A glycine sits partway along one helix of the target, flanked by much bulkier residues. Having no side chain, it leaves an opening in the surface, and the nanobody we start from lays its CDR2 loop across it. The target is a HEAT repeat domain-containing protein from Candidatus Micrarchaeota, possibly just one domain of it. Every structure and binding effect here is predicted by computation, and none has been measured.

Target sequence: MASPSNPILERLMLNAIKDPGELAEFAASHENPEVCKEALDKLMKMDLLEERKAALICSVVKKTSHEPVARHALGYCAVSTLPDNVKARMLRKALDEIKFESVRKEMEAWLKEHGY

Starting nanobody: QVQLQESGGGLVQAGGSLRLSCAASERISDDYSIGWFRQAPGREREFLAQILLRYDVAYYAESVKDRTTISRDNAKNTVYLEMNNLNADDTGIYFCAAGKGRPSSSSSDYAYWGQGTQVTVSS

Here is the predicted structure of the unmutated complex.
Amino acid sequence: MASPSNPILERLMLNAIKDPGELAEFAASHENPEVCKEALDKLMKMDLLEERKAALICSVVKKTSHEPVARHALGYCAVSTLPDNVKARMLRKALDEIKFESVRKEMEAWLKEHGY
Amino acid sequence: QVQLQESGGGLVQAGGSLRLSCAASERISDDYSIGWFRQAPGREREFLAQILLRYDVAYYAESVKDRTTISRDNAKNTVYLEMNNLNADDTGIYFCAAGKGRPSSSSSDYAYWGQGTQVTVSS
Repeated sequence: MASPSNPILERLMLNAIKDPGELAEFAASHENPEVCKEALDKLMKMDLLEERKAALICSVVKKTSHEPVARHALGYCAVSTLPDNVKARMLRKALDEIKFESVRKEMEAWLKEHGY
Repeated sequence: QVQLQESGGGLVQAGGSLRLSCAASERISDDYSIGWFRQAPGREREFLAQILLRYDVAYYAESVKDRTTISRDNAKNTVYLEMNNLNADDTGIYFCAAGKGRPSSSSSDYAYWGQGTQVTVSS
């Protein structure tokens, strides 16, 4: 049975995923945080509405058990072209569900810096 | 003060790929971003990609996002730019630069610059 930590197999599994929702679920649930981050990278390069990408990213933040994945996902919120007030609303919603204090503090700092 | 050095330029065949390195003299604070720009003869410097170090996330110019990847190796203080399916319009001097850790395609937001590396694409 293939090991979840096999990098070649994990990349093949990732490459086969074409559906954005399925890709987000893979990113949220896979055990290898580096592969999860690659899944997020793939998702963010897809030709999707920014609102759709943001919703999927938010689902990953809520579900992930890996601090590096949560940080990565929230970084994509920071680079989003959505208006700052929309980003702030999304960050506030994620704050309530963030499992990692360090990530929560960075989100709070962003909100304060931008007047929210 | 951080110093940046690009490498990996040179002559590349059309349809080929490039892989450039941006080596920093010391570990760059996670408060910074590293960007890649290029400048063709007679043109303005063009933003290609940046990586926000705190979040390990990439931001790409729309015109190149489908064939470009920026990545980082923390152990070596090195940021990489890979670009596939090159054509003559990709010829130019490629620069890496360090700036504040926020999204920006403006070269004026980057304070530290490498000397650049020449990439020439031939058919």

Residues are numbered sequentially along each chain, without an antibody numbering scheme. The glycine is target Gly75, and binder Tyr55 and Val57 both rest against it. Each trial alters the incumbent, the best design so far, and is compared with it.

## Trial 1: Positions 54 and 58

Introduce Arg54 to Lys and Ala58 to Val, both in CDR2, and what you get is a predicted improvement in binding. Lys54 gives up the arginine's contact with target Glu106 and only brushes Arg71. Where alanine grazed target Tyr76, Val58 makes a backbone hydrogen bond to it and lies against Asp41. Binder Tyr59 also settles onto target Val79. The loop seems better seated, though neither replacement can take sole credit. Both are carried forward.

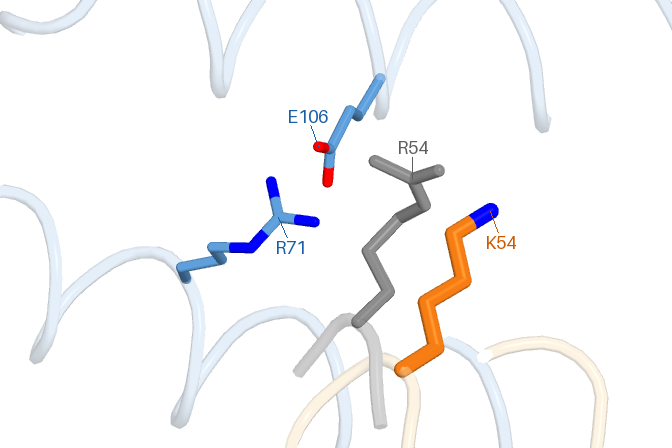
Arg54 to Lys near target Arg71 and Glu106, with the old side chain gray, the new one orange and target residues blue. Throughout, dashed lines are the polar contacts of just the one model drawn; only those that persist from model to model count as bonds in the text.

## Trial 2: Position 57

With Val57 to Ile in place, modelled binding is far weaker than for the incumbent. The CDR2 valine fits against target Gly75 and Tyr76, whereas the variant has no reliably predicted placement. Isoleucine adds just one carbon, which suggests very little spare room against the helix. Valine stays.

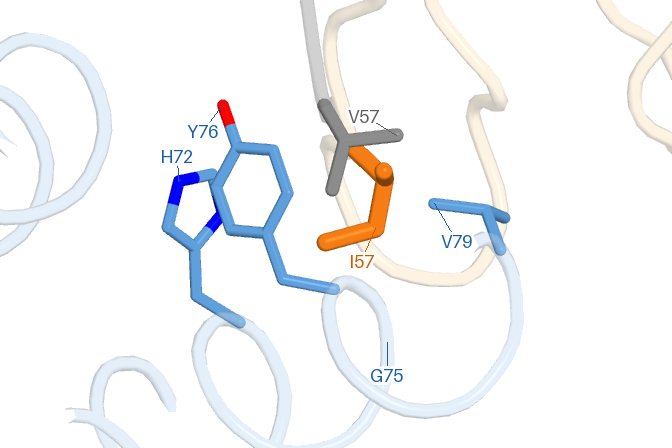
Val57 to Ile, with target His72, Gly75, Tyr76 and Val79.

## Trial 3: Position 57 again

Should the binder carry Val57 to Met, its affinity is expected to fall sharply. Again, no dependable complex emerges. Methionine is unbranched and flexible, but apparently its extra length cannot be accommodated where valine meets target Gly75 and Tyr76. The replacement is dropped.

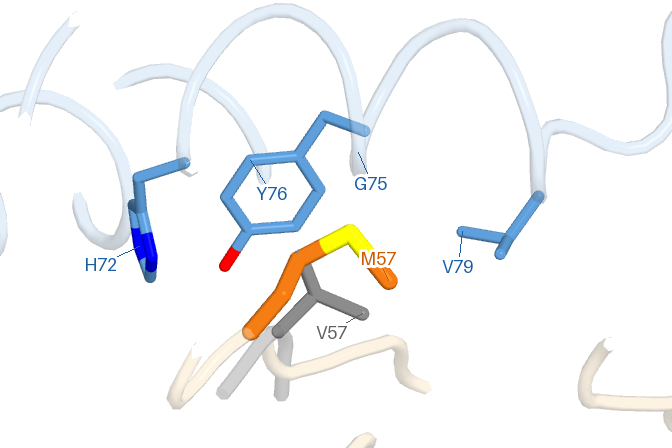
Val57 to Met, with target His72, Gly75, Tyr76 and Val79.

## Trial 4: Position 55

With Tyr55 to Gly, the prediction is that the binder holds the target far less avidly. The CDR2 tyrosine covers target Arg71 and Gly75 while its backbone hydrogen-bonds to His72. Glycine removes the ring and makes the backbone more flexible, and either could explain why the variant finds no convincing position. The incumbent stands.

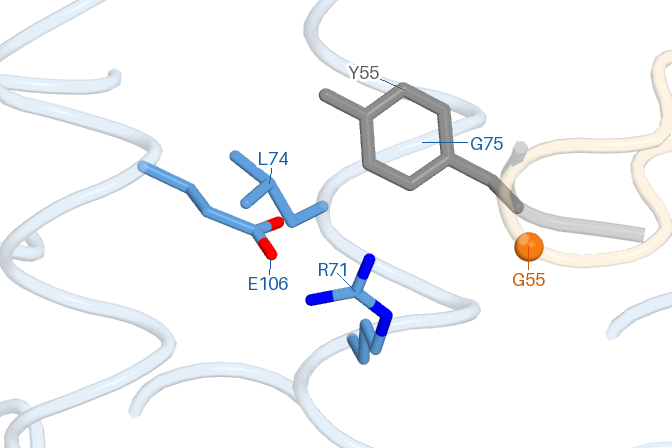
Tyr55 to Gly, laid onto the earlier design's pose, with target Arg71, Leu74, Gly75 and Glu106.

## Trial 5: Position 55 again

For Tyr55 to Trp, the computed effect on affinity is highly beneficial. Tryptophan keeps the tyrosine's contacts with target Arg71, Gly75 and His72, and extends to Glu106, Met107 and Trp110. Its broad indole ring probably fills the space between the two helical stretches more completely. Next door, binder Lys54 gains a backbone hydrogen bond to target Arg71 and leans on Trp110. Binder Asp31 comes near the like-charged target Glu113, but any cost is outweighed. Trp55 joins the incumbent.

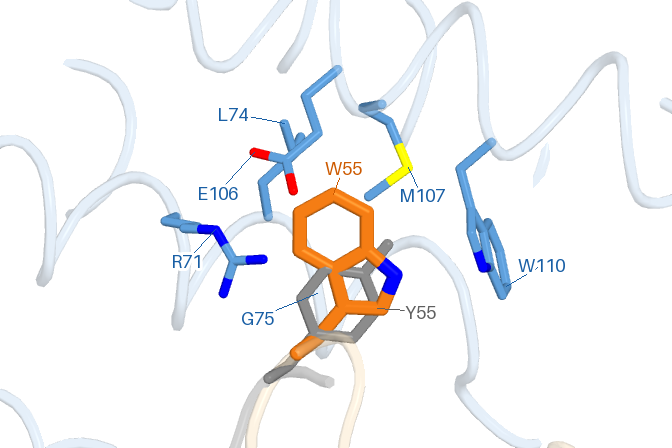
Tyr55 to Trp, with target Arg71, Leu74, Gly75, Glu106, Met107 and Trp110.

## Trial 6: Positions 55 and 56

In this model, Trp55 to Asp and Asp56 to Thr appear to leave the binder much worse at binding. The variant cannot be placed with any certainty. Binder Asp56 only skims target His72, so the likelier cause is at 55, where a small acid replaces a large ring beside target Met107, Trp110 and the acidic Glu106. Neither replacement is kept.

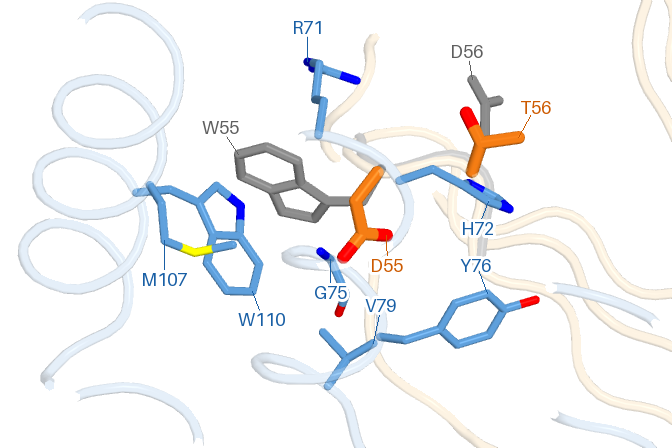
Trp55 to Asp and Asp56 to Thr, laid onto the earlier design's pose, with target Arg71, His72, Gly75, Tyr76, Val79, Met107 and Trp110.

## Trial 7: Positions 31 and 55

Introduce Asp31 to Asn in CDR1 together with Trp55 to Gln, and a steep decline in binding is predicted. Asparagine removes a negative charge near target Glu113, which seems harmless in principle. Glutamine, however, lacks the indole's broad face, plausibly the reason that no trustworthy arrangement results. The pair is discarded.

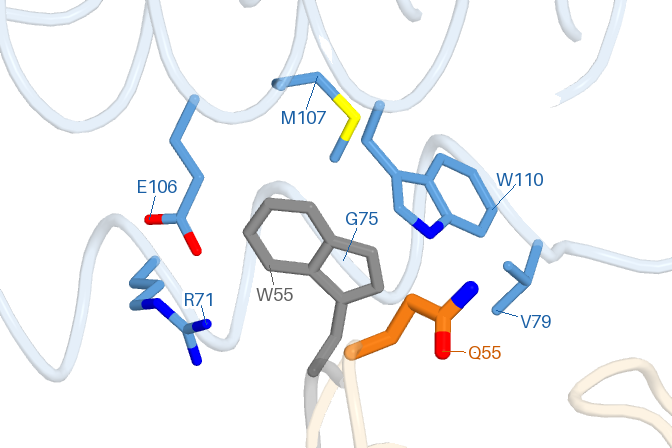
Trp55 to Gln, laid onto the earlier design's pose, with target Arg71, Gly75, Val79, Glu106, Met107 and Trp110.

## Trial 8: Position 52

With Leu52 to Asn in CDR2, predicted binding is about the same as for the incumbent. Leucine hardly reaches target Val79, while asparagine sits against it, and binder Pro103 picks up target Ser80. These additions bring no evident benefit, perhaps because a polar amide gains little from a hydrocarbon neighbor. Leucine remains.

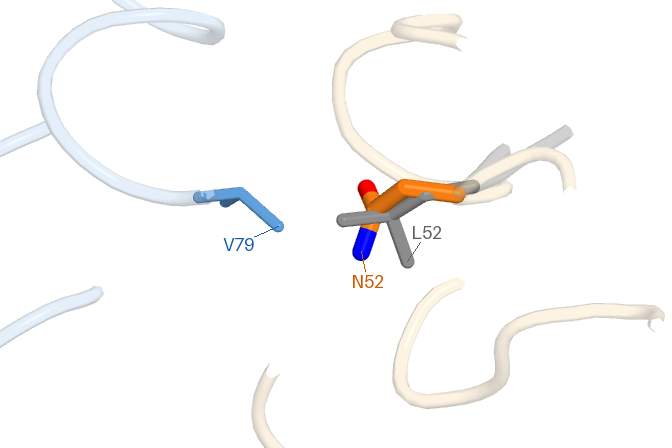
Leu52 to Asn, beside target Val79.

## Trial 9: Positions 52 and 59

Should the binder carry Leu52 to Tyr and Tyr59 to Phe, both in CDR2, its affinity is expected to rise. Tyr52 goes well beyond the leucine's light touch, lying against target Val79 and Trp110 and hydrogen-bonding to the latter. Phe59 loses the tyrosine's hydrogen bond to the Val79 backbone, but keeps the nonpolar contact and adds Tyr76.

Elsewhere, binder Arg102 gains a hydrogen bond to target Tyr116, and binder Val57 slips off Val79. Broader aromatic coverage is a reasonable explanation, although the two contributions cannot be separated. Both replacements enter the incumbent.

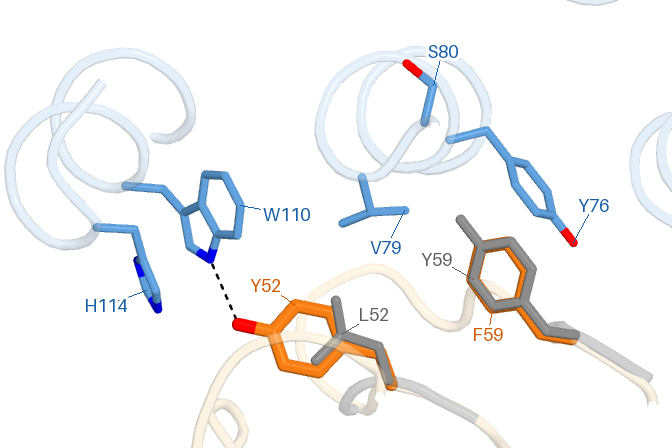
Leu52 to Tyr and Tyr59 to Phe, with target Tyr76, Val79, Ser80, Trp110 and His114.

## Trial 10: Positions 54 and 101

With Lys54 to Leu and Gly101 to Asp, the binder is predicted to bind less avidly. In the incumbent, Lys54 now forms a salt bridge with target Glu106. Leucine keeps the backbone bond to Arg71 and the contact with Trp110, but loses Glu106, which hydrogen-bonds to binder Trp55 instead. In CDR3, Asp101 just grazes target Trp110 and His114, where glycine had no steady partner. The missing salt bridge may be responsible, though the new acid could contribute. Neither is retained.

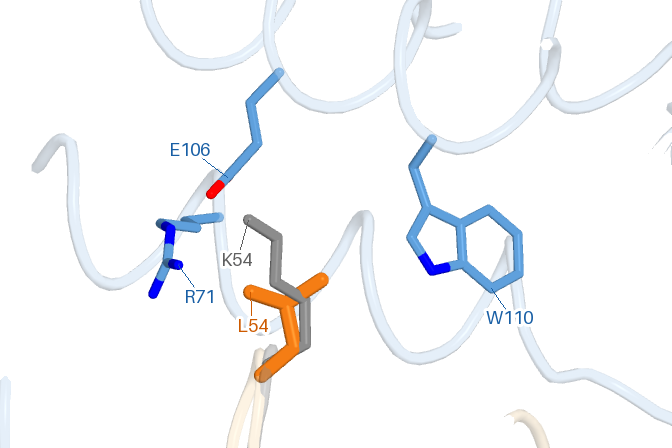
Lys54 to Leu, with target Arg71, Glu106 and Trp110.

## Trial 11: Positions 56 and 103

From Asp56 to Glu together with Pro103 to Asp, essentially no effect on affinity is expected. The longer Glu56 forms a salt bridge with target Lys37. In CDR3, Asp103 trades the proline's firm contact with target Val79 for glancing ones with Val79, Ser80 and Thr81. Binder Phe59 also loses target Tyr76, while Val57 regains Val79. Gains and losses may cancel, and the incumbent is unchanged.

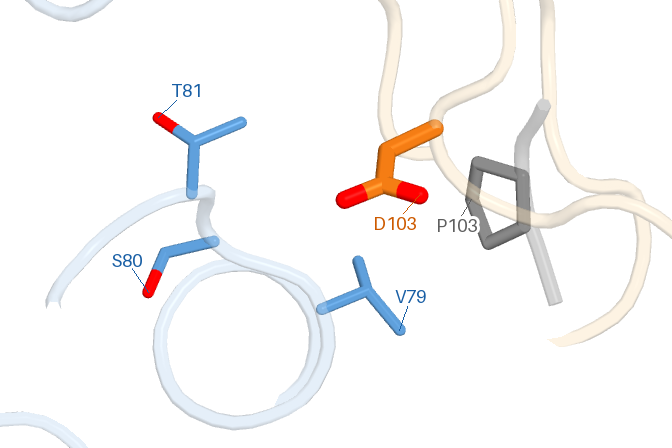
Pro103 to Asp, with target Val79, Ser80 and Thr81.

## Trial 12: Positions 58 and 103

In this model, Val58 to Ala and Pro103 to Leu appear to leave the binder worse at binding. Alanine loses the contact with target Asp41 and the backbone bond to Tyr76, whereas Leu103 meets Val79 as proline did. This points toward position 58 and agrees with trial 1, though losing proline's rigidity could also matter. Both incumbent residues stay.

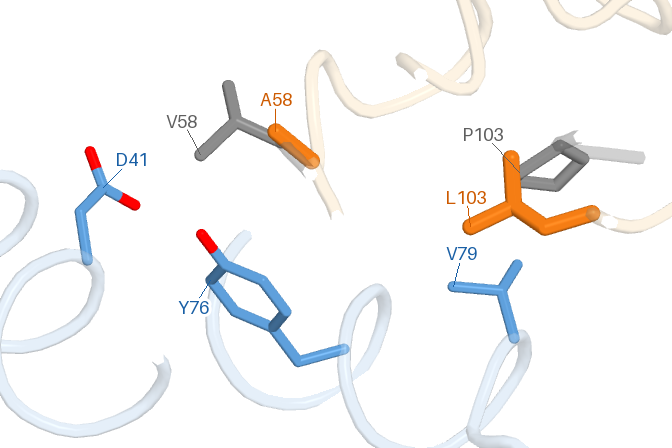
Val58 to Ala and Pro103 to Leu, with target Asp41, Tyr76 and Val79.

## Trial 13: Positions 31 and 54

Introduce Asp31 to Thr and Lys54 to Asp, and you get a large predicted drop in binding. Thr31 has no lasting contact, giving up the aspartate's hydrogen bond to target His114. Asp54 gains a salt bridge with target Arg71 and a hydrogen bond to Trp110, but sets a negative charge beside Glu106, the lysine's former partner. Binder Trp55 also loses its backbone bond to target His72, and Phe59 leaves Tyr76. The charge reversal may be unseating the loop, so a new salt bridge is no guarantee of progress. The pair is set aside.

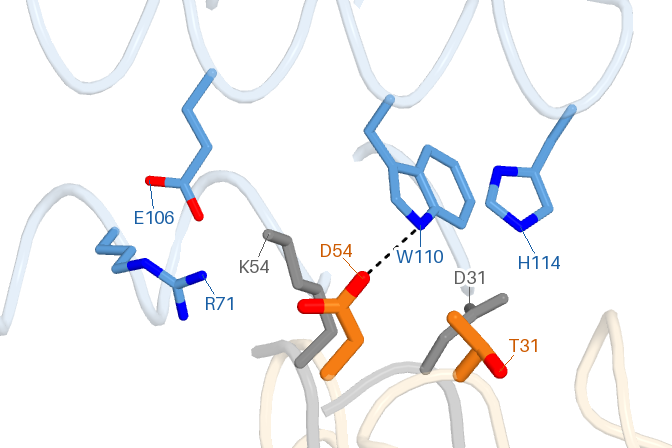
Lys54 to Asp and Asp31 to Thr, with target Arg71, Glu106, Trp110 and His114.

## Trial 14: Position 56

With Asp56 to His in place, computed binding is weaker than for the incumbent. Both residues only skim target His72, and binder Val57 regains target Val79, so the contacts do not explain the decline. An acid may simply be better suited near target Lys37 and Arg71. Aspartate is retained.

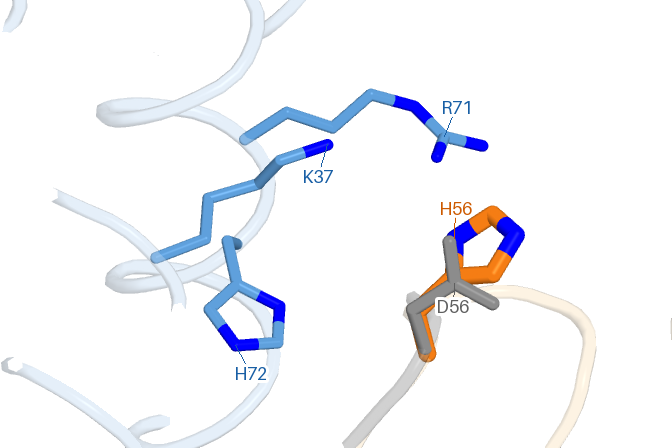
Asp56 to His, with target Lys37, Arg71 and His72.

## Trial 15: Position 57

Should the binder carry Val57 to Phe, its predicted affinity falls steeply. No credible complex is found. Although a large ring suits nearby position 55, here it presumably crowds target Gly75 and Tyr76, where valine already fits closely. The incumbent holds.

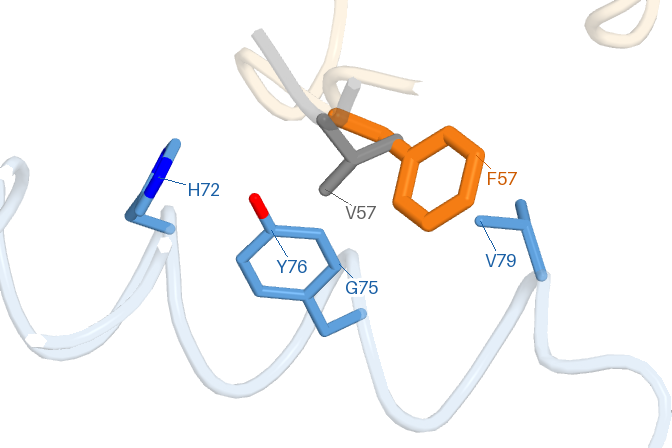
Val57 to Phe, with target His72, Gly75, Tyr76 and Val79.

## Trial 16: Positions 31 and 57

With Asp31 to Gly and Val57 to Lys, the binder is expected to bind far less avidly. Its position on the target becomes uncertain. Glycine cannot supply the aspartate's side-chain bond to target His114, while lysine brings length and charge to the nonpolar contact with Gly75 and Tyr76. The other results at 57 make lysine the main suspect. Neither is adopted.

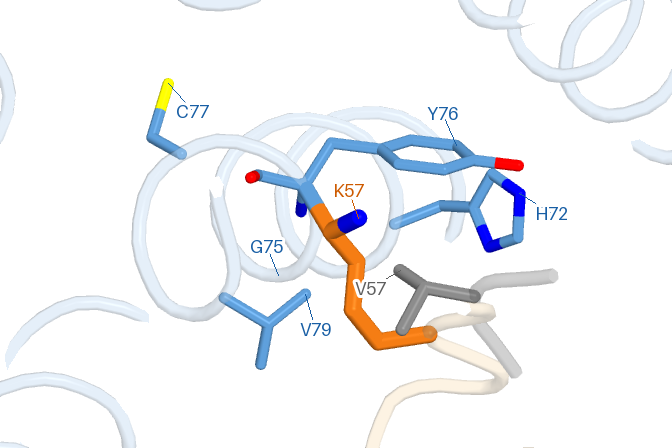
Val57 to Lys, with target His72, Gly75, Tyr76, Cys77 and Val79.

## Trial 17: Position 102

For Arg102 to Asn in CDR3, the modelled effect on affinity is negligible. Arginine lies against target Tyr116 and hydrogen-bonds to it, but also approaches the positive Lys87. Asparagine gives up all of this and merely brushes Val79, while binder Phe59 and Pro103 lose target Tyr76 and Val79 respectively. Relief from repulsion may offset the lost contacts. Arginine stays.

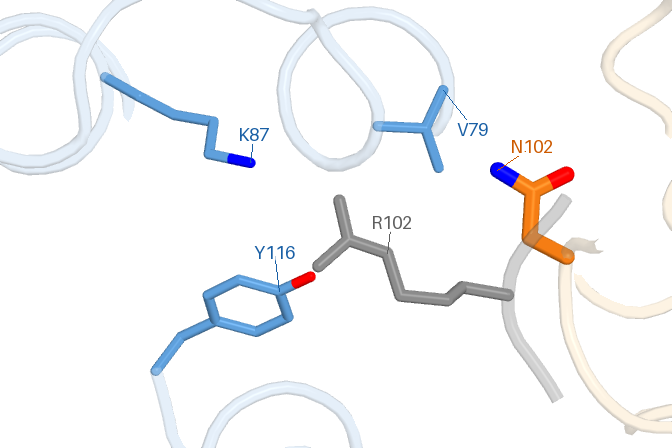
Arg102 to Asn, with target Val79, Lys87 and Tyr116.

## Trial 18: Position 31

In this model, Asp31 to Gln appears to leave the binder no better or worse at binding. Glutamine sheds both the repulsion from target Glu113 and the hydrogen bond to His114, making only faint contact with those residues and Trp110. This position seems peripheral, which supports suspecting the accompanying replacements in trials 7, 13 and 16. Aspartate remains.

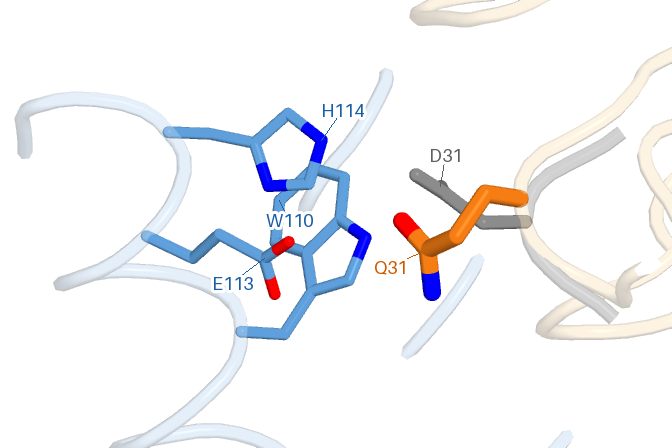
Asp31 to Gln, with target Trp110, Glu113 and His114.

## What the target wants

The best design overall comes from trial 9. It carries Leu52 to Tyr, Arg54 to Lys, Tyr55 to Trp, Ala58 to Val and Tyr59 to Phe. Its interface is confidently modelled, and its predicted binding is far better than the starting nanobody's.

Final nanobody: QVQLQESGGGLVQAGGSLRLSCAASERISDDYSIGWFRQAPGREREFLAQIYLKWDVVFYAESVKDRTTISRDNAKNTVYLEMNNLNADDTGIYFCAAGKGRPSSSSSDYAYWGQGTQVTVSS

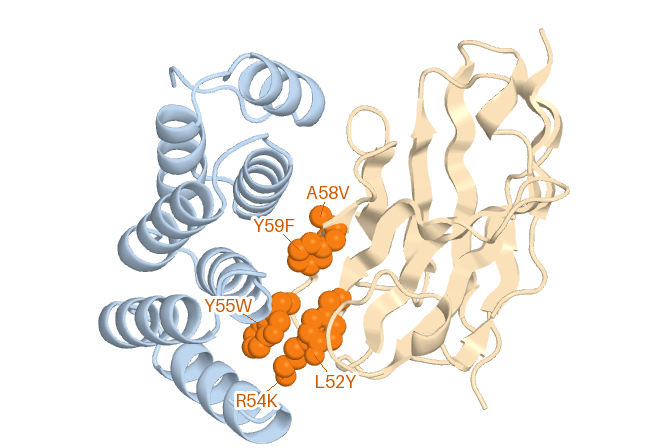
The whole final complex, with the target pale blue, the binder pale orange and side chains that differ from the start as orange spheres.

CDR2 carries the interface, supported by framework Tyr60, Lys65 and Thr68 around target Lys45 and Asp47. The predictions most clearly favor a large aromatic at binder position 55, where tryptophan spans from target Arg71 and Gly75 to Met107 and Trp110. At 57 they favor a compact valine against target Gly75 and Tyr76.

On the evidence of paired replacements, they also favor Tyr52 and Phe59 around target Val79, valine at 58 against Asp41, and lysine at 54 facing Glu106. An acid appears to suit 56, while 31 and 102 each tolerate a neutral amide.

The predictions argue against small or polar replacements for the ring at 55, an acid at 54, histidine at 56, and any side chain larger than valine at 57.